The target is the bacterial chromosome partitioning protein ParB.

Target sequence: MRQQYHFRRDARGLLAWDVHRLVRLARELPVQRVPLSQIRELNEAYWFSDAHPTTQDIIDHMRLVQEADLAYPIILCPDGRVMDGMHRVSKAVLNGDADVAAVRLTSMPEPDYVNVEPDDLPYDDPENLT

Starting nanobody, numbered sequentially along the chain: QVQLVESGGGMVQPGGSLRLSCAASGFIFGLYKMSWVRRAPGKGPEWVSTISDDGSSTDYADSVKGRFTISRDNAKNTLYLQMNSLKPEDTALYYCAKKIEFKHELILYWGQGTQVTVSS

In silico complex, binder last:
């Protein structure tokens, strides 16, 4: 089984969203084709901060790109910023695609956790993942 | 693909012992820290123990400290949990877990679990 969190930071500190909840929210919204030129994260440090990635970090991301399934739309926040699917975006770029399937949330969901260290974030209940 | 397969669960009386195993495949096992997580009936997941990539550092939840021992064999791609002095409150589904952290993402992998039942 696999679980993901999405992270952002603001004045409250580290914000975390359970990606399964983002997917549930996105199910009720229309899927659109979004040009890859509009995915600003392609020109930003999305996965790594100021530290250089290790070779293991690169291999982890390469594996996730290889496993990505473009049948599943990416999830964008109301401002068009990626909340889920950056490996799908990367796969679409490598395929030479012009766009990617996306769902844009109409409002910013409240984070599931605020100021919880990544090592302290819970493993989700499989019953909640369905 | 990352696969984690837990085994060694079963039914045991209070005070008994069990040894859980987790067979790992689809990644280089010796490069990653590994954890045990459990879910008791009607409750959410509870962290049990973590072991560093080379096995040199271990950590335990207070509820199991002194009774459980995490270990690994990197040559066999296997994680272990030795559980001694078992109590009814240790009854749970036990999962082997792998965690990968990045700037905007945390990715968690776990298996289907192995059931441990401690009852009279």
């Amino acid at each position: 089984m696999r679980q993901q969190y999405h992270f952002r930071r603001d004045a409250r500190g580290l914000l975390a969203w359970d990606v399964h909840r983002l997917v549930r929210l996105a199910r009720e919204l229309p899927v659109q084709r979004v040009p890859l030129s509009q995915i600003r994260e392609l020109n930003e440090a999305y996965w790594f901060s100021d530290a250089h990635p290790t070779t293991q970090d690169i291999i982890d991301h390469m594996r996730l790109v290889q496993e990505a399934d473009l049948a599943y739309p990416i999830i964008l926040c109301p401002d068009g910023r990626v909340m889920d699917g950056m490996h799908r975006v990367s796969k679409a770029v490598l395929n030479g695609d012009a766009d990617v399937a996306a769902v844009r949330l109409t409002s910013m969901p409240e984070p599931d956790y605020v100021n919880v260290e990544p090592d302290d974030l819970p493993y989700d209940d499989p019953e909640n993942l369905t | 693909q990352v696969q984690l397969v837990e085994s060694g669960g079963g039914m045991v009386q209070p005070g008994g012992s069990l040894r859980l195993s987790c067979a790992a495949s689809g990644f280089i096992f010796g490069l990653y820290k590994m954890s045990w997580v459990r879910r008791a009936p009607g409750k959410g997941p509870e962290w049990v123990s973590t072991i560093s990539d080379d096995g040199s550092s271990t950590d335990y939840a207070d509820s199991v400290k002194g009774r459980f021992t995490i270990s690994r064999d990197n040559a066999k791609n296997t994680l272990y949990l030795q559980m001694n002095s078992l109590k009814p409150e240790d009854t749970a589904l036990y999962y082997c877990a792998k965690k990968i952290e990045f700037k905007h993402e945390l990715i968690l992998y776990w298996g289907q679990g192995t059931q441990v039942t401690v009852s009279s």

All structures and changes in binding described here are computational predictions, and none has been checked by experiment.

What happens when the binder's CDR3 loop takes Ile100Gln/Leu106Val?

Prediction: The modelled interaction gets weaker, and the starting design remains the baseline. Originally, binder Leu106 pairs its backbone with target Tyr5 and rests against Tyr5, Phe7 and Leu121, while binder Ile100 only grazes target Asp60. The candidate cannot be placed reliably on ParB, so its new contacts are unknown and neither mutation can be singled out.

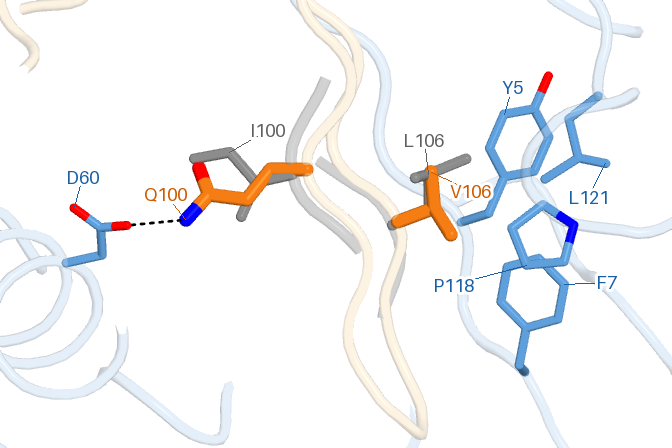
Ile100Gln/Leu106Val near target Tyr5, Phe7, Asp60 and Leu121, with old side chains in gray, new ones in orange and target residues in blue. Here and below, any dashes link polar atoms that lie close in one sampled model; only those that persist from model to model count as bonds in the text.

How does Tyr109His, further along CDR3, fare?

Prediction: Predicted binding is reduced, so the tyrosine stays. Both rings lie against target Arg2, but the smaller, more polar histidine may offer the arginine a poorer surface. Elsewhere, binder Tyr32 loses its contact with target Gln56.

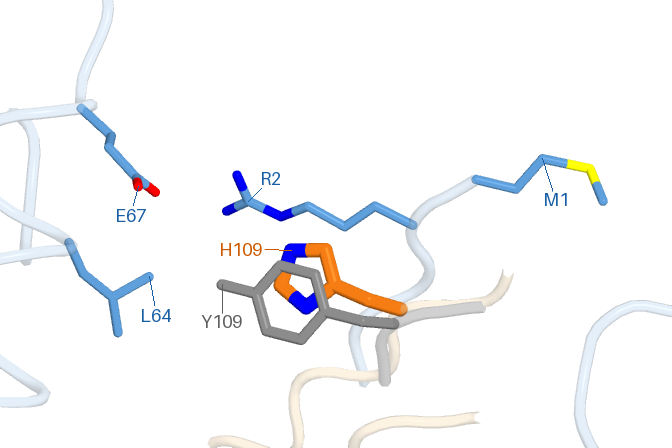
Tyr109His beside target Met1, Arg2, Leu64 and Glu67.

What comes of swapping isomers in CDR3 with Ile100Leu/Leu108Ile?

Prediction: This is a predicted gain, and both mutations enter the baseline. Binder Leu100 settles against Asp60, on a target helix that isoleucine hardly reached. Binder Ile108 keeps the backbone hydrogen bond to target Gln3 and the contacts with Gln3 and Tyr123, but lets go of Tyr5.

Binder Arg39 and Lys99 also gain hydrogen bonds to target Tyr123, though Arg39 loses its salt bridge to target Asp125. Since both swaps preserve size and hydrophobicity, shape is the likely cause, but their contributions cannot be separated.

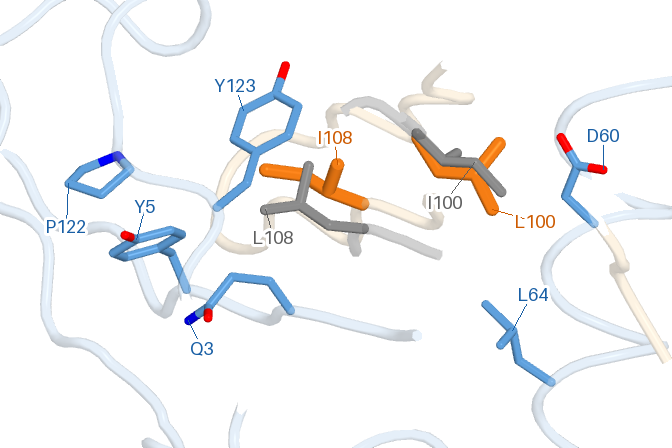
Ile100Leu/Leu108Ile among target Gln3, Tyr5, Asp60 and Tyr123.

What about Ile28Thr/Leu100Ile, which alters CDR1 and returns position 100 to isoleucine?

Prediction: Predicted binding is essentially unchanged, and the baseline stands. Binder Thr28 hydrogen-bonds to target Gln56, where Ile28 had no lasting contact, while binder Ile100 draws back from target Asp60. A gain and a loss may be cancelling, or both effects may simply be small.

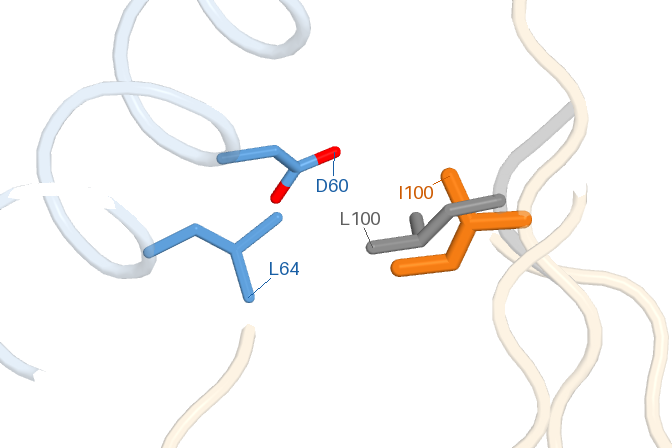
Leu100Ile next to target Asp60 and Leu64.

How does CDR3 respond to Glu105Arg/Ile107Pro/Ile108Ala?

Prediction: The result is a predicted loss, and the candidate is dropped. Binder Arg105 gives up glutamate's hydrogen bond to target Trp47 and its contact with Tyr46. It gains a hydrogen bond to target Ser49 and a salt bridge to Asp50, but sits near the like charge of target Arg9.

Binder Pro107 keeps its predecessor's neighbours, while Ala108 retains the backbone bond to target Gln3 without nestling against it. The binder also shifts on the target, bringing its Glu101 near target Asp57 and Asp60. Charge repulsion and thinner packing could both contribute.

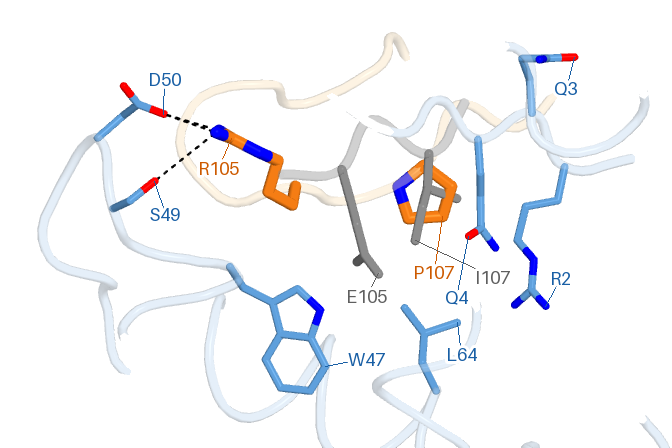
Glu105Arg and Ile107Pro with target Arg2, Gln4, Trp47, Ser49, Asp50 and Leu64.

What does Leu31Phe/His104Asn/Leu106Val do across CDR1 and CDR3?

Prediction: The modelled interaction weakens, so none of these is kept. Binder Phe31 still touches target Gln56 but loses a backbone hydrogen bond to it. Binder Asn104 preserves most of histidine's bonds, except the backbone pairing with target Tyr46, and the shorter Val106 no longer leans on target Tyr5. Each site gives something up, so the cost may be shared.

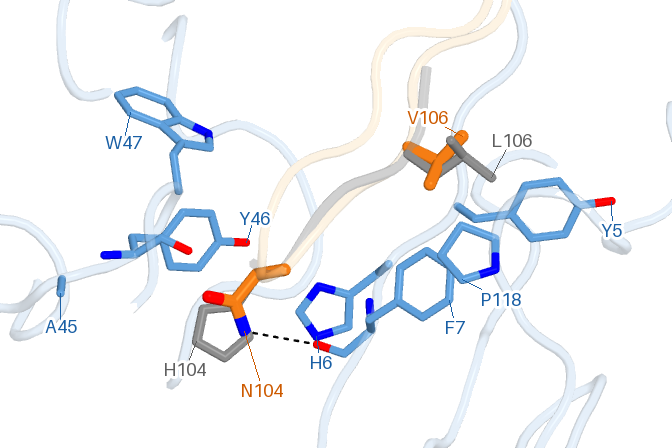
His104Asn and Leu106Val alongside target Tyr5, His6, Phe7, Tyr46 and Pro118.

Where does Ile28Thr/Phe102Arg/Tyr109Phe lead?

Prediction: Predicted binding is improved, and all three mutations are carried forward. In CDR3, Arg102 keeps phenylalanine's contacts with target Trp47, Phe48 and His61, and adds a salt bridge to Asp57 and a hydrogen bond to His61. Arginine plausibly suits this spot because it can lie along aromatic rings while its charged tip reaches an acid.

Binder Thr28 hydrogen-bonds to target Gln56, and binder Phe109 touches target Leu64 as well as Arg2. This candidate alone cannot show which change matters most.

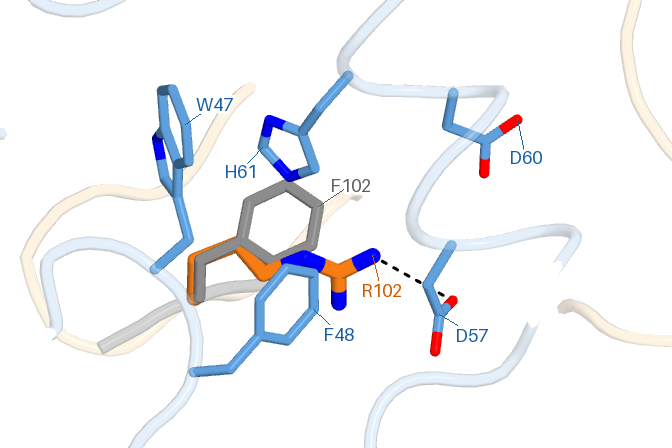
Phe102Arg among target Trp47, Phe48, Asp57 and His61.

What is the effect of Leu100Ile/Arg102Phe/Lys103Arg in CDR3?

Prediction: The modelled interaction gets much weaker, and the baseline is retained. Binder Phe102 loses the salt bridge to target Asp57 and the hydrogen bond to His61. Position 100 makes only glancing contact either way. Binder Arg103 keeps lysine's bonds to the backbone of target Ala45 and Trp47 and adds contacts with Tyr46 and Phe48, yet these do not rescue the combination.

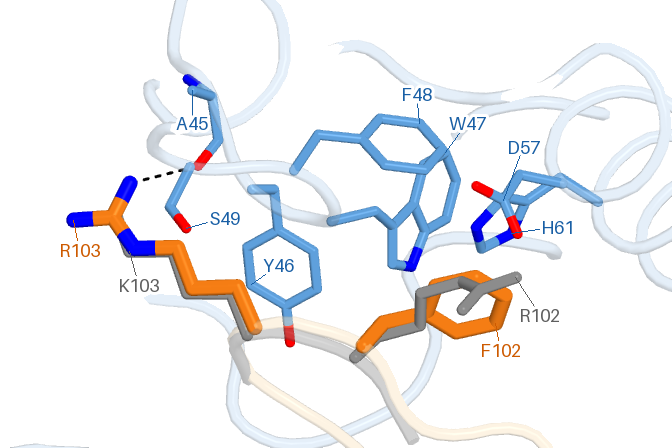
Arg102Phe and Lys103Arg with target Ala45, Tyr46, Trp47, Phe48, Asp57 and His61.

What does Arg102Phe do on its own?

Prediction: Predicted binding is reduced, so arginine stays. Phenylalanine still touches target Trp47 and His61, but the polar bonds to Asp57 and His61 disappear, along with the Phe48 contact. This isolates a benefit from binder Arg102, probably through those bonds. The loss is smaller than in the previous candidate, suggesting that Leu100Ile, Lys103Arg or both added to the cost there.

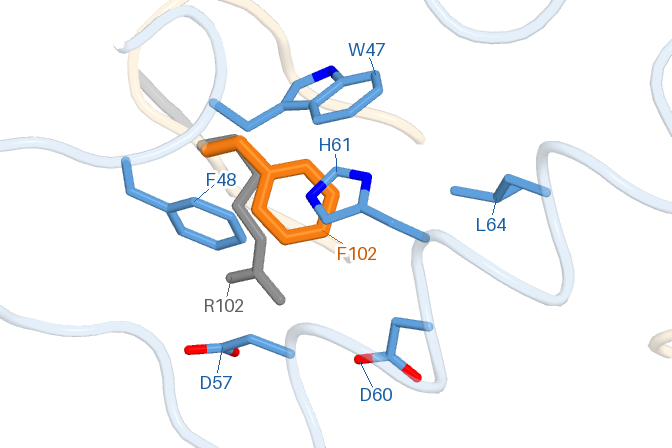
Arg102Phe facing target Trp47, Phe48, Asp57 and His61.

Does Ser35Thr, at the end of CDR1, change the picture?

Prediction: The modelled interaction stays about the same, and serine is kept. Both side chains merely brush target Tyr123, so the extra methyl group appears to find little to do.

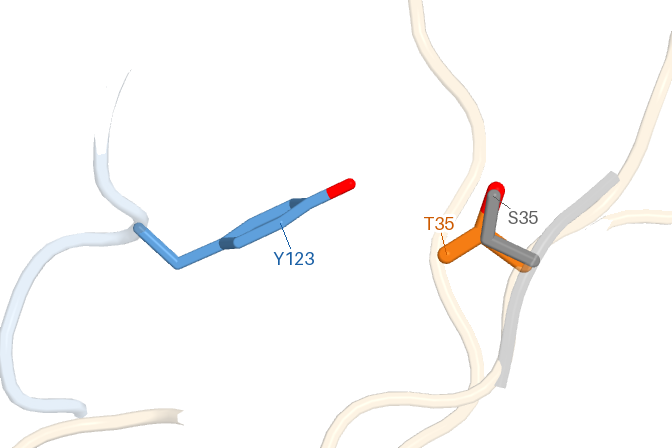
Ser35Thr near target Tyr123.

What follows from Glu101Ile in CDR3?

Prediction: The modelled interaction gets stronger, making this the new baseline. Binder Glu101 rested on target Pro118 with its negative charge close to that of Asp119. Isoleucine lies against both residues and carries no charge. Binder Lys99 also gains a salt bridge to target Asp119, and binder Leu106 reaches target Leu121. Relief of repulsion beside this acidic stretch is a likely explanation.

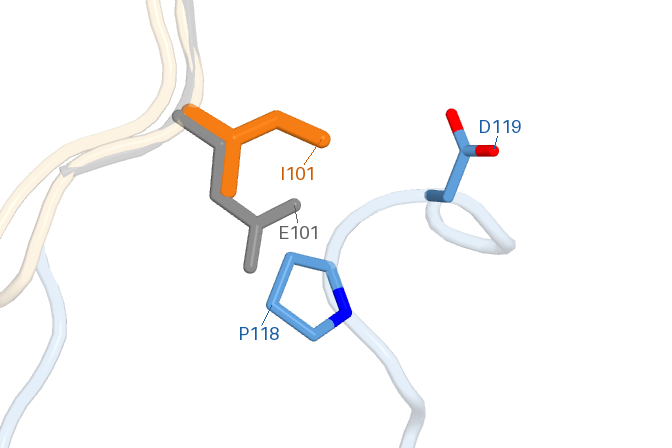
Glu101Ile beside target Pro118 and Asp119.

How does Tyr32Arg/Ile108Ala, spanning CDR1 and CDR3, turn out?

Prediction: It gives a predicted loss and is set aside. Binder Arg32 replaces tyrosine's hydrogen bond to target Asp60 with salt bridges to Asp57 and Asp60. Meanwhile, binder Ala108 loses its packing against target Gln3, and framework residues Arg39 and Pro45 lose contacts with the target's acidic tail. Both candidates carrying Ala108 fare worse, which hints that bulk matters there, although neither tests it alone.

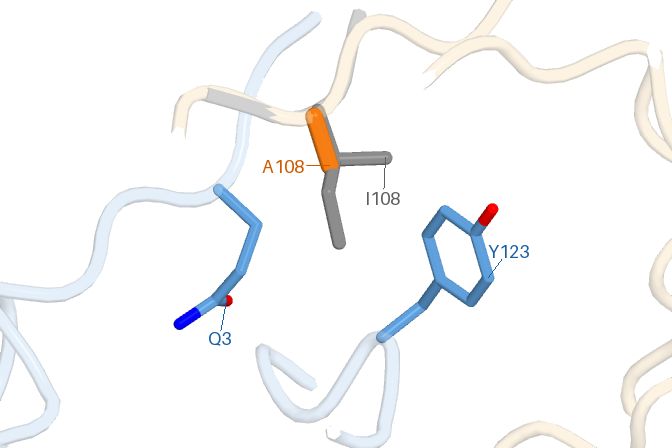
Ile108Ala with target Gln3 and Tyr123.

What happens with Ala97Val, at the base of CDR3?

Prediction: Predicted binding is improved, and valine joins the baseline. Alanine and valine both just skim target Tyr123, and nothing changes elsewhere, so the contacts do not explain this gain.

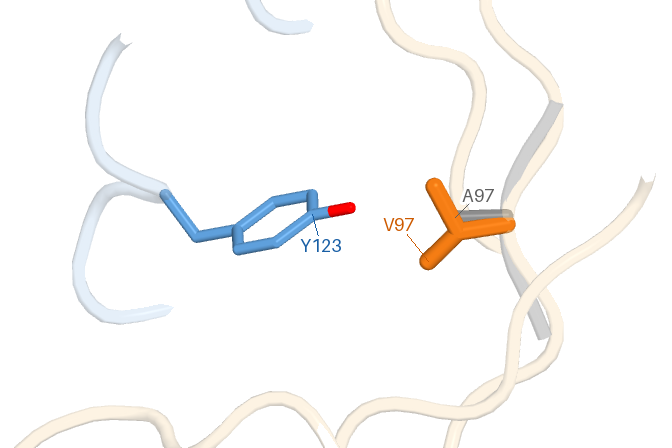
Ala97Val next to target Tyr123.

How does the binder take Gly26Trp/His104Leu/Glu105Tyr?

Prediction: There is a large predicted loss, and the baseline holds. Binder His104 had hydrogen bonds to target His6, Phe7 and Tyr46, mostly through its backbone. Leu104 loses them all and touches target Asp50 instead. Binder Tyr105 meets target Trp47, Phe48 and His61 but forfeits the hydrogen bond to Trp47, while Trp26 in CDR1 keeps the backbone bond to target Arg63. The lost network around position 104 is a plausible cause, though it is not isolated.

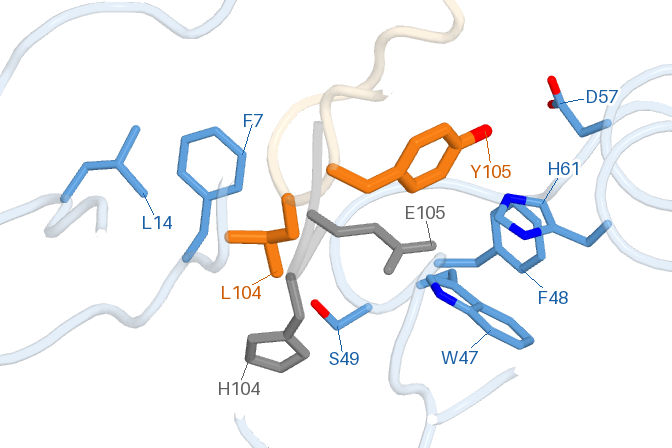
His104Leu and Glu105Tyr among target Phe7, Trp47, Phe48 and His61.

What does an acid in CDR1, Ser35Asp, bring?

Prediction: Predicted binding is about the same, so the mutation is not adopted. Binder Asp35 hydrogen-bonds to target Tyr123, which serine scarcely touched, and binder Val97 now sits against that tyrosine too. The cost of taking a charged group partly out of water may offset the new contacts.

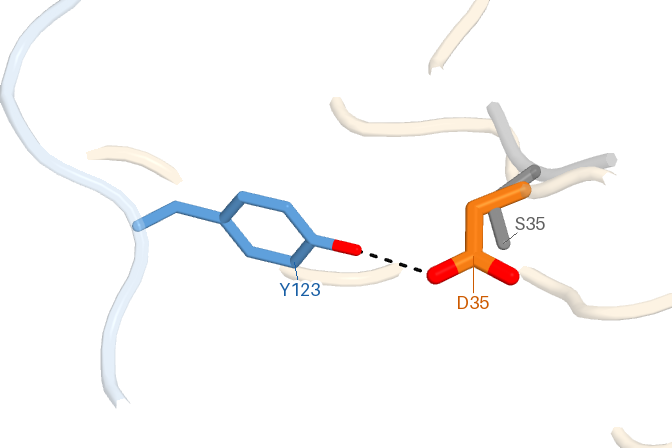
Ser35Asp beside target Tyr123.

The best design overall carries Ile28Thr/Ala97Val/Ile100Leu/Glu101Ile/Phe102Arg/Leu108Ile/Tyr109Phe. Its predicted binding is far better than that of the starting nanobody, and its interface is modelled with confidence.

Final sequence: QVQLVESGGGMVQPGGSLRLSCAASGFTFGLYKMSWVRRAPGKGPEWVSTISDDGSSTDYADSVKGRFTISRDNAKNTLYLQMNSLKPEDTALYYCVKKLIRKHELIIFWGQGTQVTVSS

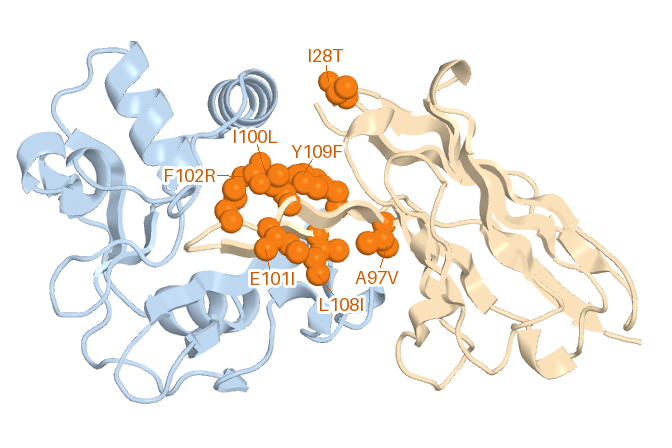
The whole final complex, with ParB in pale blue, the binder in pale orange and side chains that differ from the start as orange spheres.

So what does ParB want from a binder? The predictions favor an interface carried mainly by CDR3 and the framework next to it. Binder Leu106, Ile108 and Trp110 pair their backbones with the target's opening strand at Tyr5, Gln3 and Met1. Sizeable hydrophobic side chains suit this stretch, including binder Phe109 against target Arg2 and Leu64. Just before it, binder Lys103, His104 and Glu105 hydrogen-bond to the target loop from Ala45 to Trp47, with His104 also tying into the strand.

The clearest side-chain preferences are arginine at binder position 102, where target aromatics meet Asp57, and uncharged isoleucine at 101, beside target Asp119. Valine is also favored at 97, for no evident reason. Around this core, binder Lys33, Lys99 and Arg39 supply positive charges for target Asp119, Asp125 and Glu127, while binder Thr28 and Tyr32 hydrogen-bond to target Gln56 and Asp60.

The predictions argue against glutamate at binder position 101, phenylalanine at 102 and histidine at 109. With less certainty, because those mutations came in combinations, they also discourage shrinking 106 or 108 and replacing residues 103 to 105. An added hydrogen bond or salt bridge does not guarantee a predicted gain, especially when established contacts are lost along the way.